Target: ribosomal protein L22e from Pucciniales

Target sequence: MTSKAAVSHKFFVDFKKPASDGVFDGPAFEKFLHDRIKVDGRAGQLGDKIKIQSEGVHKLSVSSTIPFSKRYLKYLTKKFLKKHQIRNYIRVIASSKNTYELRYFLVDEPDAEEEDDA

Starting minibinder sequence: DRLARHLRDMLRHFIGLGKLKSRAAMRRFIERNIAEYRGGAIELSPEDRALVEELMREAEALRQ

Computed backbone of the complex, before any changes:
Amino acid sequence: MTSKAAVSHKFFVDFKKPASDGVFDGPAFEKFLHDRIKVDGRAGQLGDKIKIQSEGVHKLSVSSTIPFSKRYLKYLTKKFLKKHQIRNYIRVIASSKNTYELRYFLVDEPDAEEEDDA
Amino acid sequence: DRLARHLRDMLRHFIGLGKLKSRAAMRRFIERNIAEYRGGAIELSPEDRALVEELMREAEALRQ
């Protein structure tokens, strides 16, 4: 990475809780993100613009030198959860400005699919 | 009551997907979710411990 390609965005997804229970497959999620993030309209061609790294056993980061929104990461995370049929039981929560955390739904929370991907 | 129903639904679903493959994983899942419902309790009450054992029995029956 050259000085002209400095990181401008870095986001995290913390999936420790469901991964430690064996419900969430971190390596599969990393591959899914690699294959689905679009750069210049093309999925799976990240080059040096998007970097996905494991940050310990139960968290990953997505670094970007191009425009990349936290909401887009939330969208892809929800897509992964739905593909693996666990979306109704796991929430994607903004735990900090730059971090999403995967948590199980608590009692009195809706089991319905979220409607924010329209 | 509502906690127990919620946990049974999750256990049924995840076990049906082939998750929670060991007794330790099932117990950890149940205990952590009860603790979170109780505000992050470190130790469970005798009533909640009985619920853990009830749910463990039900979950093992689902795996068979």
């Amino acid at each position: 990475m050259t000085s002209k390609a400095a990181v401008s965005h870095k986001f995290f997804v913390d999936f420790k809780k469901p991964a430690s229970d064996g419900v969430f497959d971190g390596p599969a999620f990393e591959k899914f993100l690699h294959d689905r993030i679009k750069v210049d309209g093309r999925a799976g061609q990240l080059g040096d613009k998007i970097k996905i790294q494991s940050e310990g056993v139960h968290k990953l980061s997505v670094s970007s030198t191009i425009p990349f929104s936290k909401r887009y990461l939330k969208y892809l995370t929800k897509k992964f959860l739905k593909k693996h049929q666990i979306r109704n039981y796991i929430r994607v929560i903004a735990s900090s400005k730059n971090t999403y955390e995967l948590r199980y739904f608590l009692v009195d929370e809706p089991d319905a699919e979220e409607e924010d991907d329209a | 009551d509502r906690l127990a129903r919620h946990l049974r639904d999750m256990l049924r679903h995840f076990i049906g997907l082939g998750k929670l493959k060991s007794r330790a994983a099932m117990r950890r899942f149940i205990e952590r979710n009860i603790a979170e419902y109780r505000g992050g309790a470190i130790e469970l009450s005798p009533e909640d411990r009985a619920l853990v054992e009830e749910l463990m029995r039900e979950a093992e029956a689902l795996r068979q």

All structures and binding changes described here are predictions from a computational model, not experimental observations.

## Variant 1

The starting design, which is the first baseline, receives K19->E/L20->V/A25->M. Binder loop residues K19 and L20 only graze the target, around D21, G22 and V23, and A25 in helix 2 has no stable contact.

Predicted affinity falls, and the baseline stays. The model cannot place this variant reliably, so its contacts are unknown. A glutamate near acidic target D21 may be unfavorable, but the mutations cannot be separated.

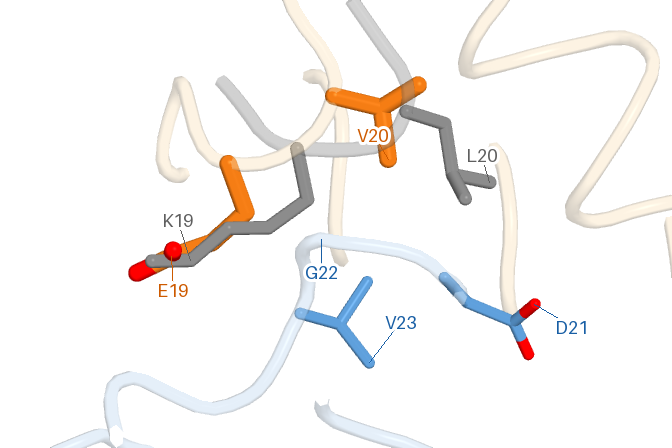
K19->E and L20->V near target D21, G22 and V23, with old side chains gray, new ones orange and target residues blue. Throughout, dashed lines are the polar contacts of just the one model drawn; some don't hold up in repeat predictions, and the text doesn't count them.

## Variant 2

H6->Y alters a helix 1 residue that hydrogen-bonds to the backbone of target F105 and rests against F105 and V107.

The mutation is predicted to be tolerated, and the baseline is unchanged. Tyrosine keeps both F105 interactions and exchanges V107 for L106, while binder L3 loses V107. The larger ring seems to redistribute packing without improving it.

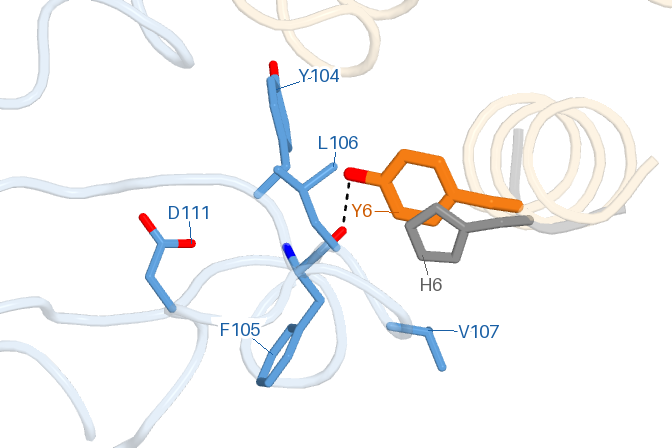
H6->Y beside target F105, L106 and V107.

## Variant 3

In R2->Q/A25->L/E36->M, two salt-bridging residues are replaced: binder R2 pairs with target D108, and helix 2 residue E36 with target K17. A25 has no lasting contact.

Predicted affinity holds about level, so nothing is carried forward. Both salt bridges disappear, but M36 lies against target Y104 and L106, and L25 reaches D21. The new packing may offset the lost charge pairs, or those pairs may contribute little.

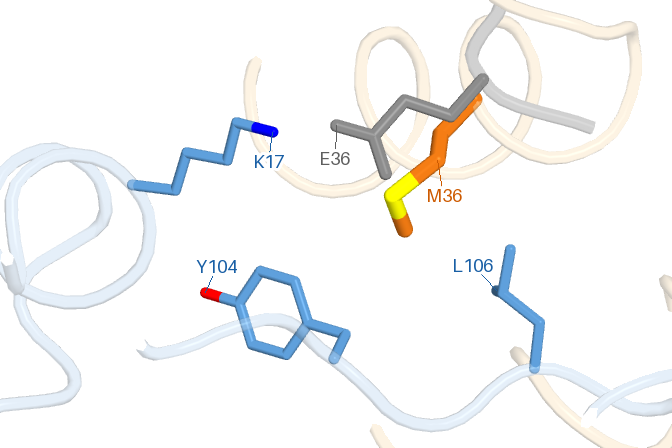
E36->M with target K17, Y104 and L106.

## Variant 4

K19->R exchanges one positive side chain for another in the binder loop, where lysine just brushes target G22 and V23.

This is predicted to be tolerated, and the baseline keeps lysine. Arginine settles against target V23, and binder L20 against D21, but these peripheral contacts apparently add little.

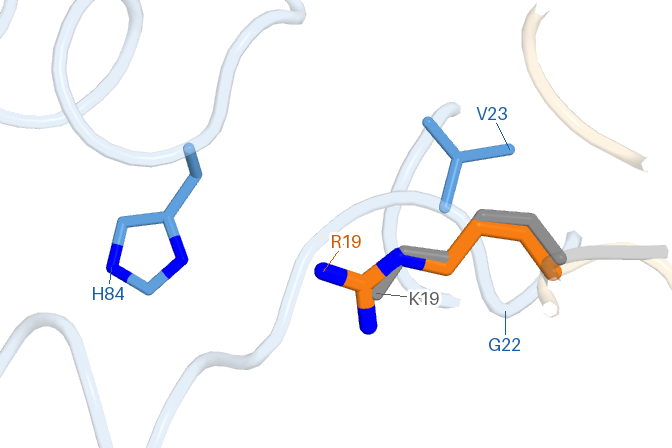
K19->R near target G22, V23 and H84.

## Variant 5

E36->D shortens the binder acid that forms a salt bridge with target K17.

Predicted affinity is essentially unchanged, and the baseline stands. Aspartate makes the same bridge, probably because the flexible lysine can accommodate either length.

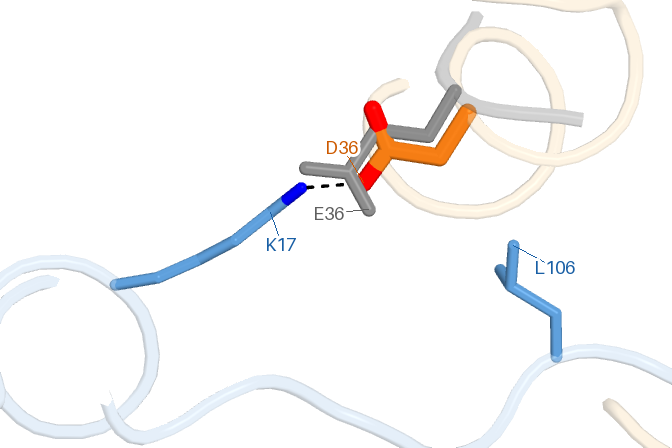
E36->D with target K17 and L106.

## Variant 6

D9->N/K19->E/E36->K changes three binder charges. D9 in helix 1 hydrogen-bonds to target Y89 and lies against it, K19 skims G22 and V23, and E36 pairs with target K17.

The combination is predicted to be severely damaging and is dropped. No trustworthy binding mode emerges. Lysine at 36 would face the positive target K17, a plausible source of repulsion, though K19->E also appears in the unfavorable variant 1.

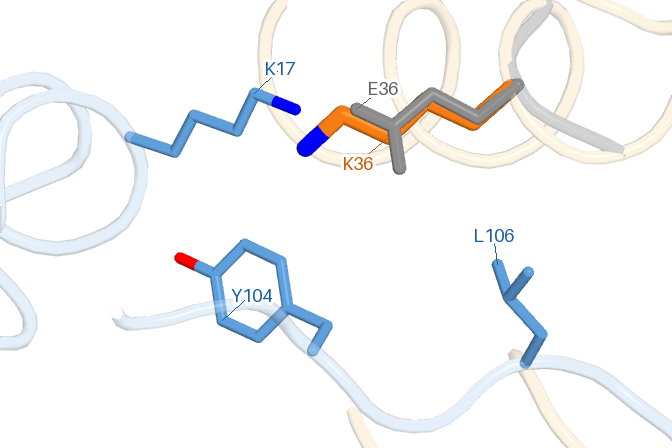
E36->K, placed on the baseline pose, with target K17, Y104 and L106.

## Variant 7

H6->Y/N33->R/Y37->E involves helices 1 and 2. Binder H6 contacts target F105 and V107, N33 rests on Y104, and Y37 on V107.

Predicted affinity rises, and this variant becomes the baseline. R33 retains target Y104 and adds a salt bridge to D21. E37 lies along L106 and V107 and hydrogen-bonds to the V107 backbone, despite the like charge of nearby D108. Y6 keeps the histidine's contacts and adds Y89.

Since H6->Y alone is neutral, the gain probably involves the helix 2 mutations. Both long side chains can pack with their stems while their tips make polar bonds.

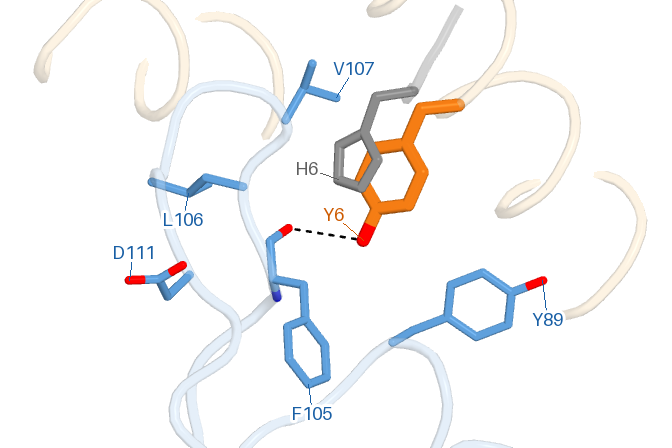
H6->Y with target Y89, F105, L106 and V107.

## Variant 8

M10->S/R33->Q/E37->M is made on the new baseline. Binder M10 in helix 1 touches target Y89 and Y104, R33 bridges to D21, and E37 bonds to the V107 backbone.

The set is predicted to be damaging and is not kept. S10 no longer reaches target Y104, Q33 lacks the salt bridge, and M37 packs against L106 and V107 without the hydrogen bond. Any of these losses could matter, and a new bond from binder R28 to the target S20 backbone does not appear to compensate.

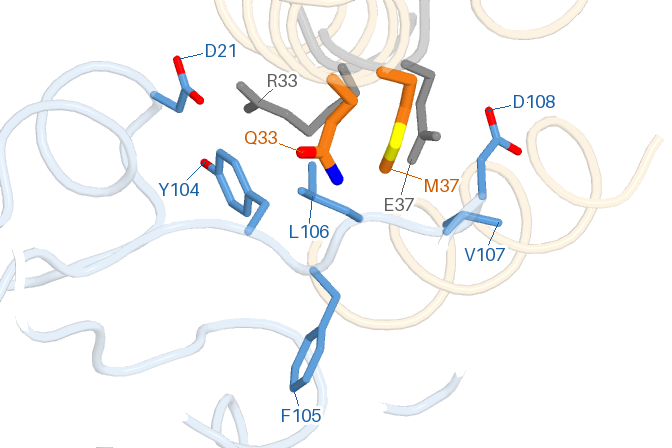
E37->M and R33->Q with target D21, Y104, L106 and V107.

## Variant 9

R2->H sits near the binder's N-terminus. In the current baseline, R2 leans on target V107 and hydrogen-bonds to its backbone.

The mutation is predicted to be advantageous and joins the baseline. H2 hydrogen-bonds to target D108 instead, while binder D9 loses its bond and packing with Y89. The compact histidine may suit this spot, but the contacts do not clearly explain the gain.

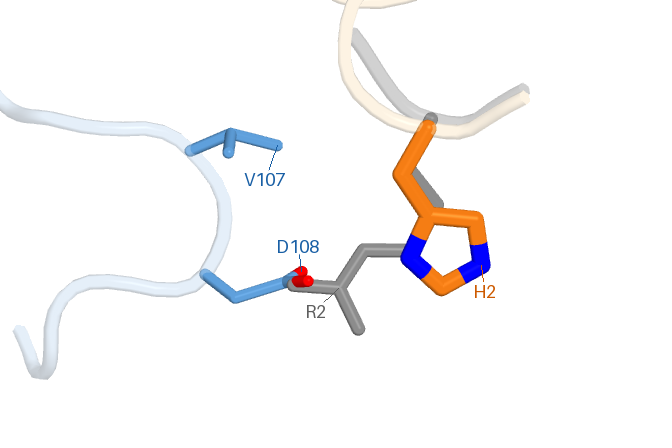
R2->H beside target V107 and D108.

## Variant 10

H2->R/R33->Q/E37->Y/A41->R restores the starting residues at 2 and 37 and alters two others. Binder H2 bonds to target D108, R33 to D21, and E37 to the V107 backbone. Loop residue A41 has no consistent contact.

Predicted affinity falls sharply, leaving the baseline in place. All three polar links vanish, binder R32 loses its hydrogen bonds to target S20, and R41 finds no partner. As in variant 8, positions 33 and 37 change together, which suggests that their bonds matter without showing which matters more.

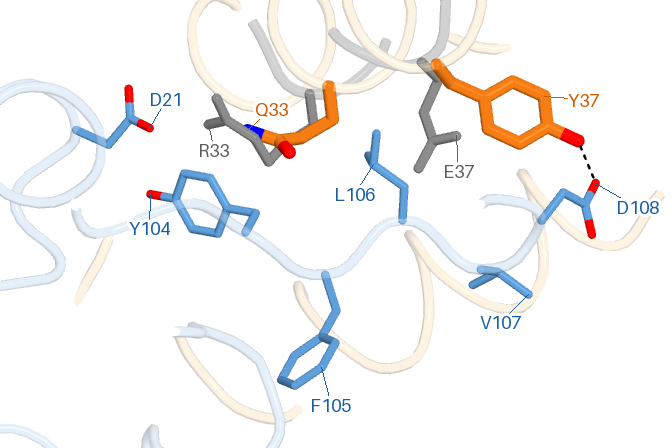
E37->Y and R33->Q with target D21, Y104, L106 and V107.

## Variant 11

D9->E lengthens a helix 1 acid that now makes only glancing contact with target Y89.

It is predicted to be strongly damaging, so the baseline keeps aspartate. E9 does pack and hydrogen-bond with target Y89, but binder Y6 loses that residue, and E37 loses its bond and packing with V107. In this background, the local gain may come at the cost of a poorer fit elsewhere.

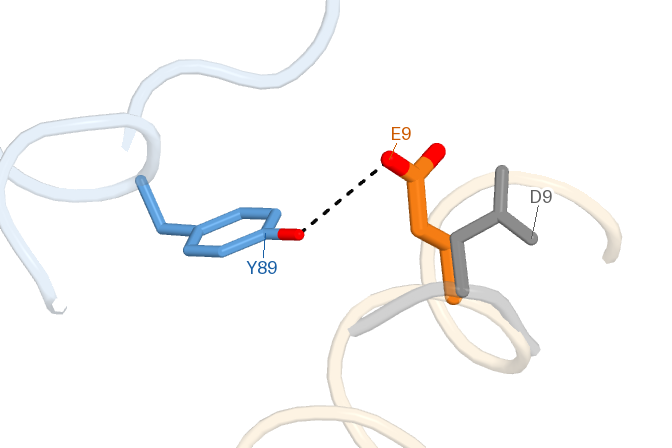
D9->E beside target Y89.

## Variant 12

F14->Y/L17->H/R33->L touches both interface helices. Binder F14 nestles among target V23, I86, Y89 and Y104, L17 rests on Q85, and R33 contacts D21 and Y104.

Predicted affinity drops steeply, and the variant is set aside. Its placement is too uncertain to assign contacts. A hydroxyl may fit badly in the largely nonpolar site around F14, and leucine cannot form a salt bridge at 33, but neither effect is isolated.

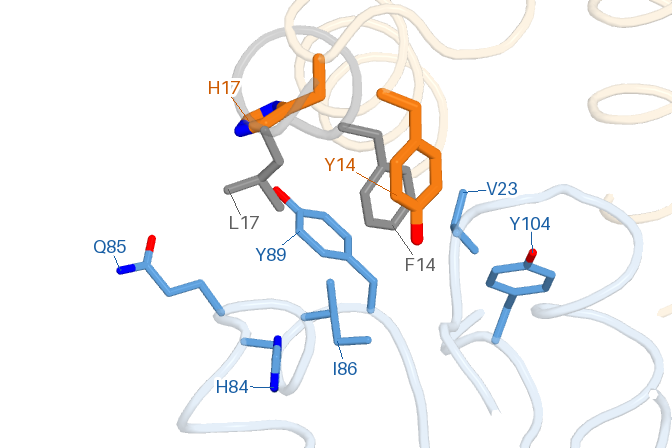
F14->Y and L17->H with target V23, Q85, I86, Y89 and Y104.

## Variant 13

The mutations are H2->Y/H13->I/K19->W. Binder H2 bonds to target D108, H13 in helix 1 bonds to the Q85 backbone and touches Y89, and K19 now lies against V23.

Together they are predicted to be highly damaging, and the baseline remains. W19 spreads over target V23, F24, D25 and I86, but the hydrogen bonds from 2 and 13 are gone. Binder F14 also loses Y89 and Y104, and L17 loses Q85. Extra bulk at the edge may pry helix 1 out of position.

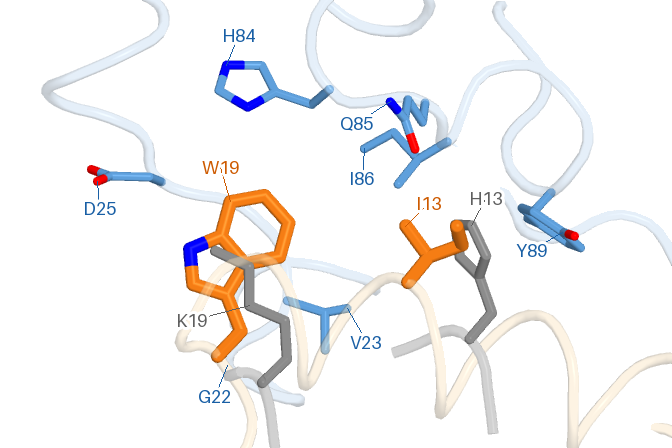
K19->W and H13->I with target V23, D25, Q85, I86 and Y89.

## Variant 14

L17->V/R32->K/E37->L keeps every side chain similar in size or slightly smaller. Binder L17 contacts target Q85. R32 in helix 2 bonds to the side chain and backbone of S20 and bridges to D21, and E37 engages L106 and V107.

The predicted loss of affinity is large, and none of the mutations is retained. V17 still touches target Q85 and K32 still pairs with D21, but the S20 bonds disappear. L37 keeps only V107 packing. Arginine's branched tip can serve several partners at once, so losing it may contribute, as may losing the bond at 37.

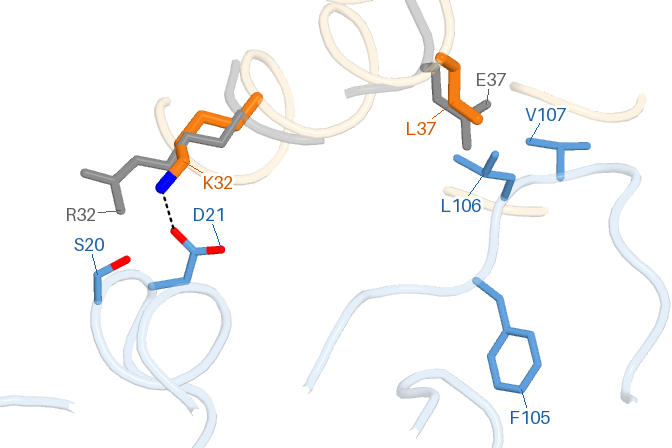
R32->K and E37->L with target S20, D21, L106 and V107.

## Variant 15

In L3->T/D9->E/E36->S/E47->A, binder L3 and D9 start with marginal contacts to target V107 and Y89, respectively. E36 pairs with target K17, and E47 in helix 3 has no regular partner.

The combination is predicted to be advantageous and becomes the baseline. E9 packs and hydrogen-bonds with target Y89, binder Y6 gains L106, and M10 loses Y104. T3 and S36 hardly touch the target, A47 stays clear of it, and the K17 bridge is gone.

Unlike in variant 11, E9 now coexists with the Y6 contact to Y89 and the E37 bond to V107. The accompanying mutations may allow this fit, though which one is responsible is unclear.

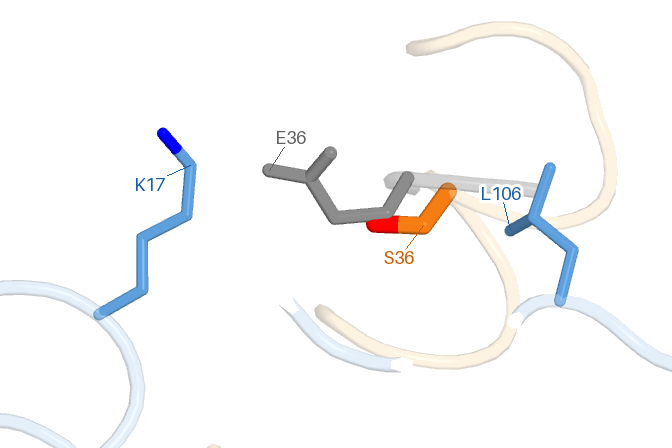
E36->S with target K17 and L106.

## Variant 16

L20->F enlarges a binder loop residue that grazes target D21 and V23.

The change is predicted to be tolerated, with no update to the baseline. F20 only skims target D21, and binder K19 picks up a hydrogen bond to the V23 backbone. The ring seems to find little surface to cover.

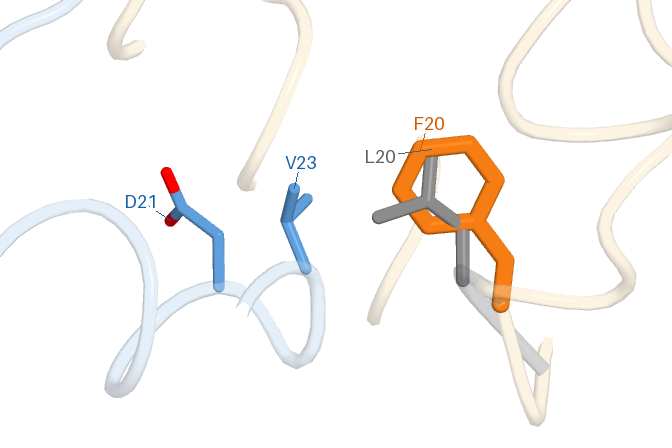
L20->F near target D21 and V23.

## Variant 17

Y6->L/E9->H/K19->W/S36->K replaces binder Y6, which spans target Y89 and F105 to V107, and E9, which bonds to Y89. K19 touches target V23, and S36 brushes L106.

Predicted affinity falls a long way, and the baseline is kept. The model finds no dependable arrangement for the complex. Leucine cannot make the side-chain hydrogen bond of Y6, and W19 and K36 each appear in an earlier damaging combination, so several causes are plausible.

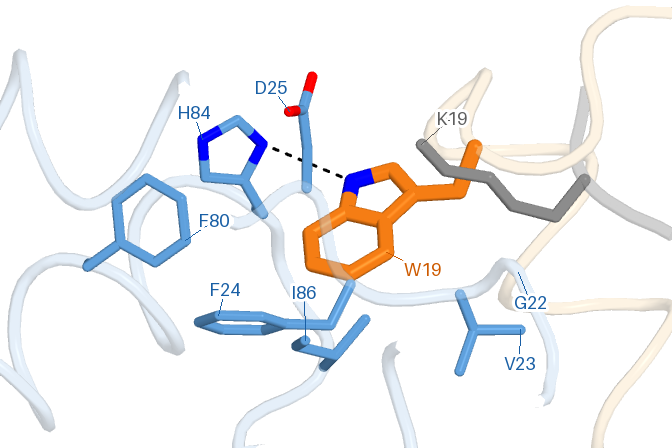
K19->W with target V23, F24, D25, H84 and I86.

## What the predictions favor

The best design is variant 15, which carries R2->H/L3->T/H6->Y/D9->E/N33->R/E36->S/Y37->E/E47->A relative to the start. Its predicted affinity is much higher, and its interface is modelled with confidence.

Final sequence: DHTARYLREMLRHFIGLGKLKSRAAMRRFIERRIASERGGAIELSPADRALVEELMREAEALRQ

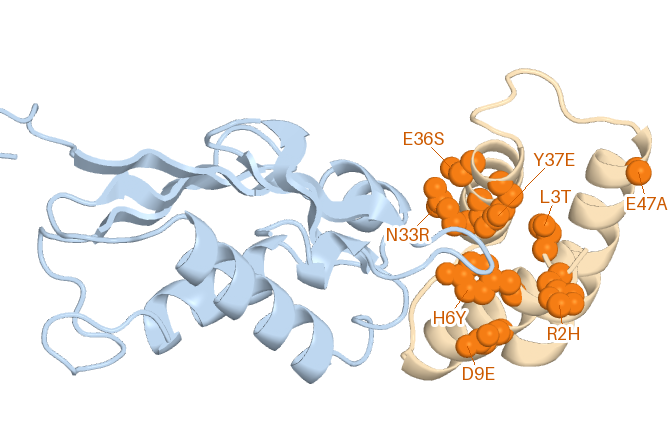
The final complex, with the target pale blue, the binder pale orange and side chains that differ from the start as orange spheres.

On binder helix 1, the predictions favor a nonpolar center: F14 among target V23, I86, Y89 and Y104, flanked by M10 and L17. Tyrosine or histidine at 6 and histidine at 13 combine ring packing with hydrogen bonds to the target backbone at F105 and Q85. Glutamate at 9 can engage target Y89, but its effect depends on the surrounding sequence.

On helix 2, they favor long side chains with polar tips. R32 and R33 pair with target D21, R32 also bonds to S20, and E37 bonds to the V107 backbone, while F29 and R33 cover Y104. Near the N-terminus, histidine at 2 is preferred to arginine. Position 20 accepts a larger residue, and the salt bridge from 36 to target K17 appears dispensable.

The changes to avoid are those that trade the hydrogen bonds and D21 salt bridges for packing alone, or that disturb the seating of F14. Glutamate or tryptophan at 19 and lysine at 36 also look risky, although that evidence comes only from combined mutations.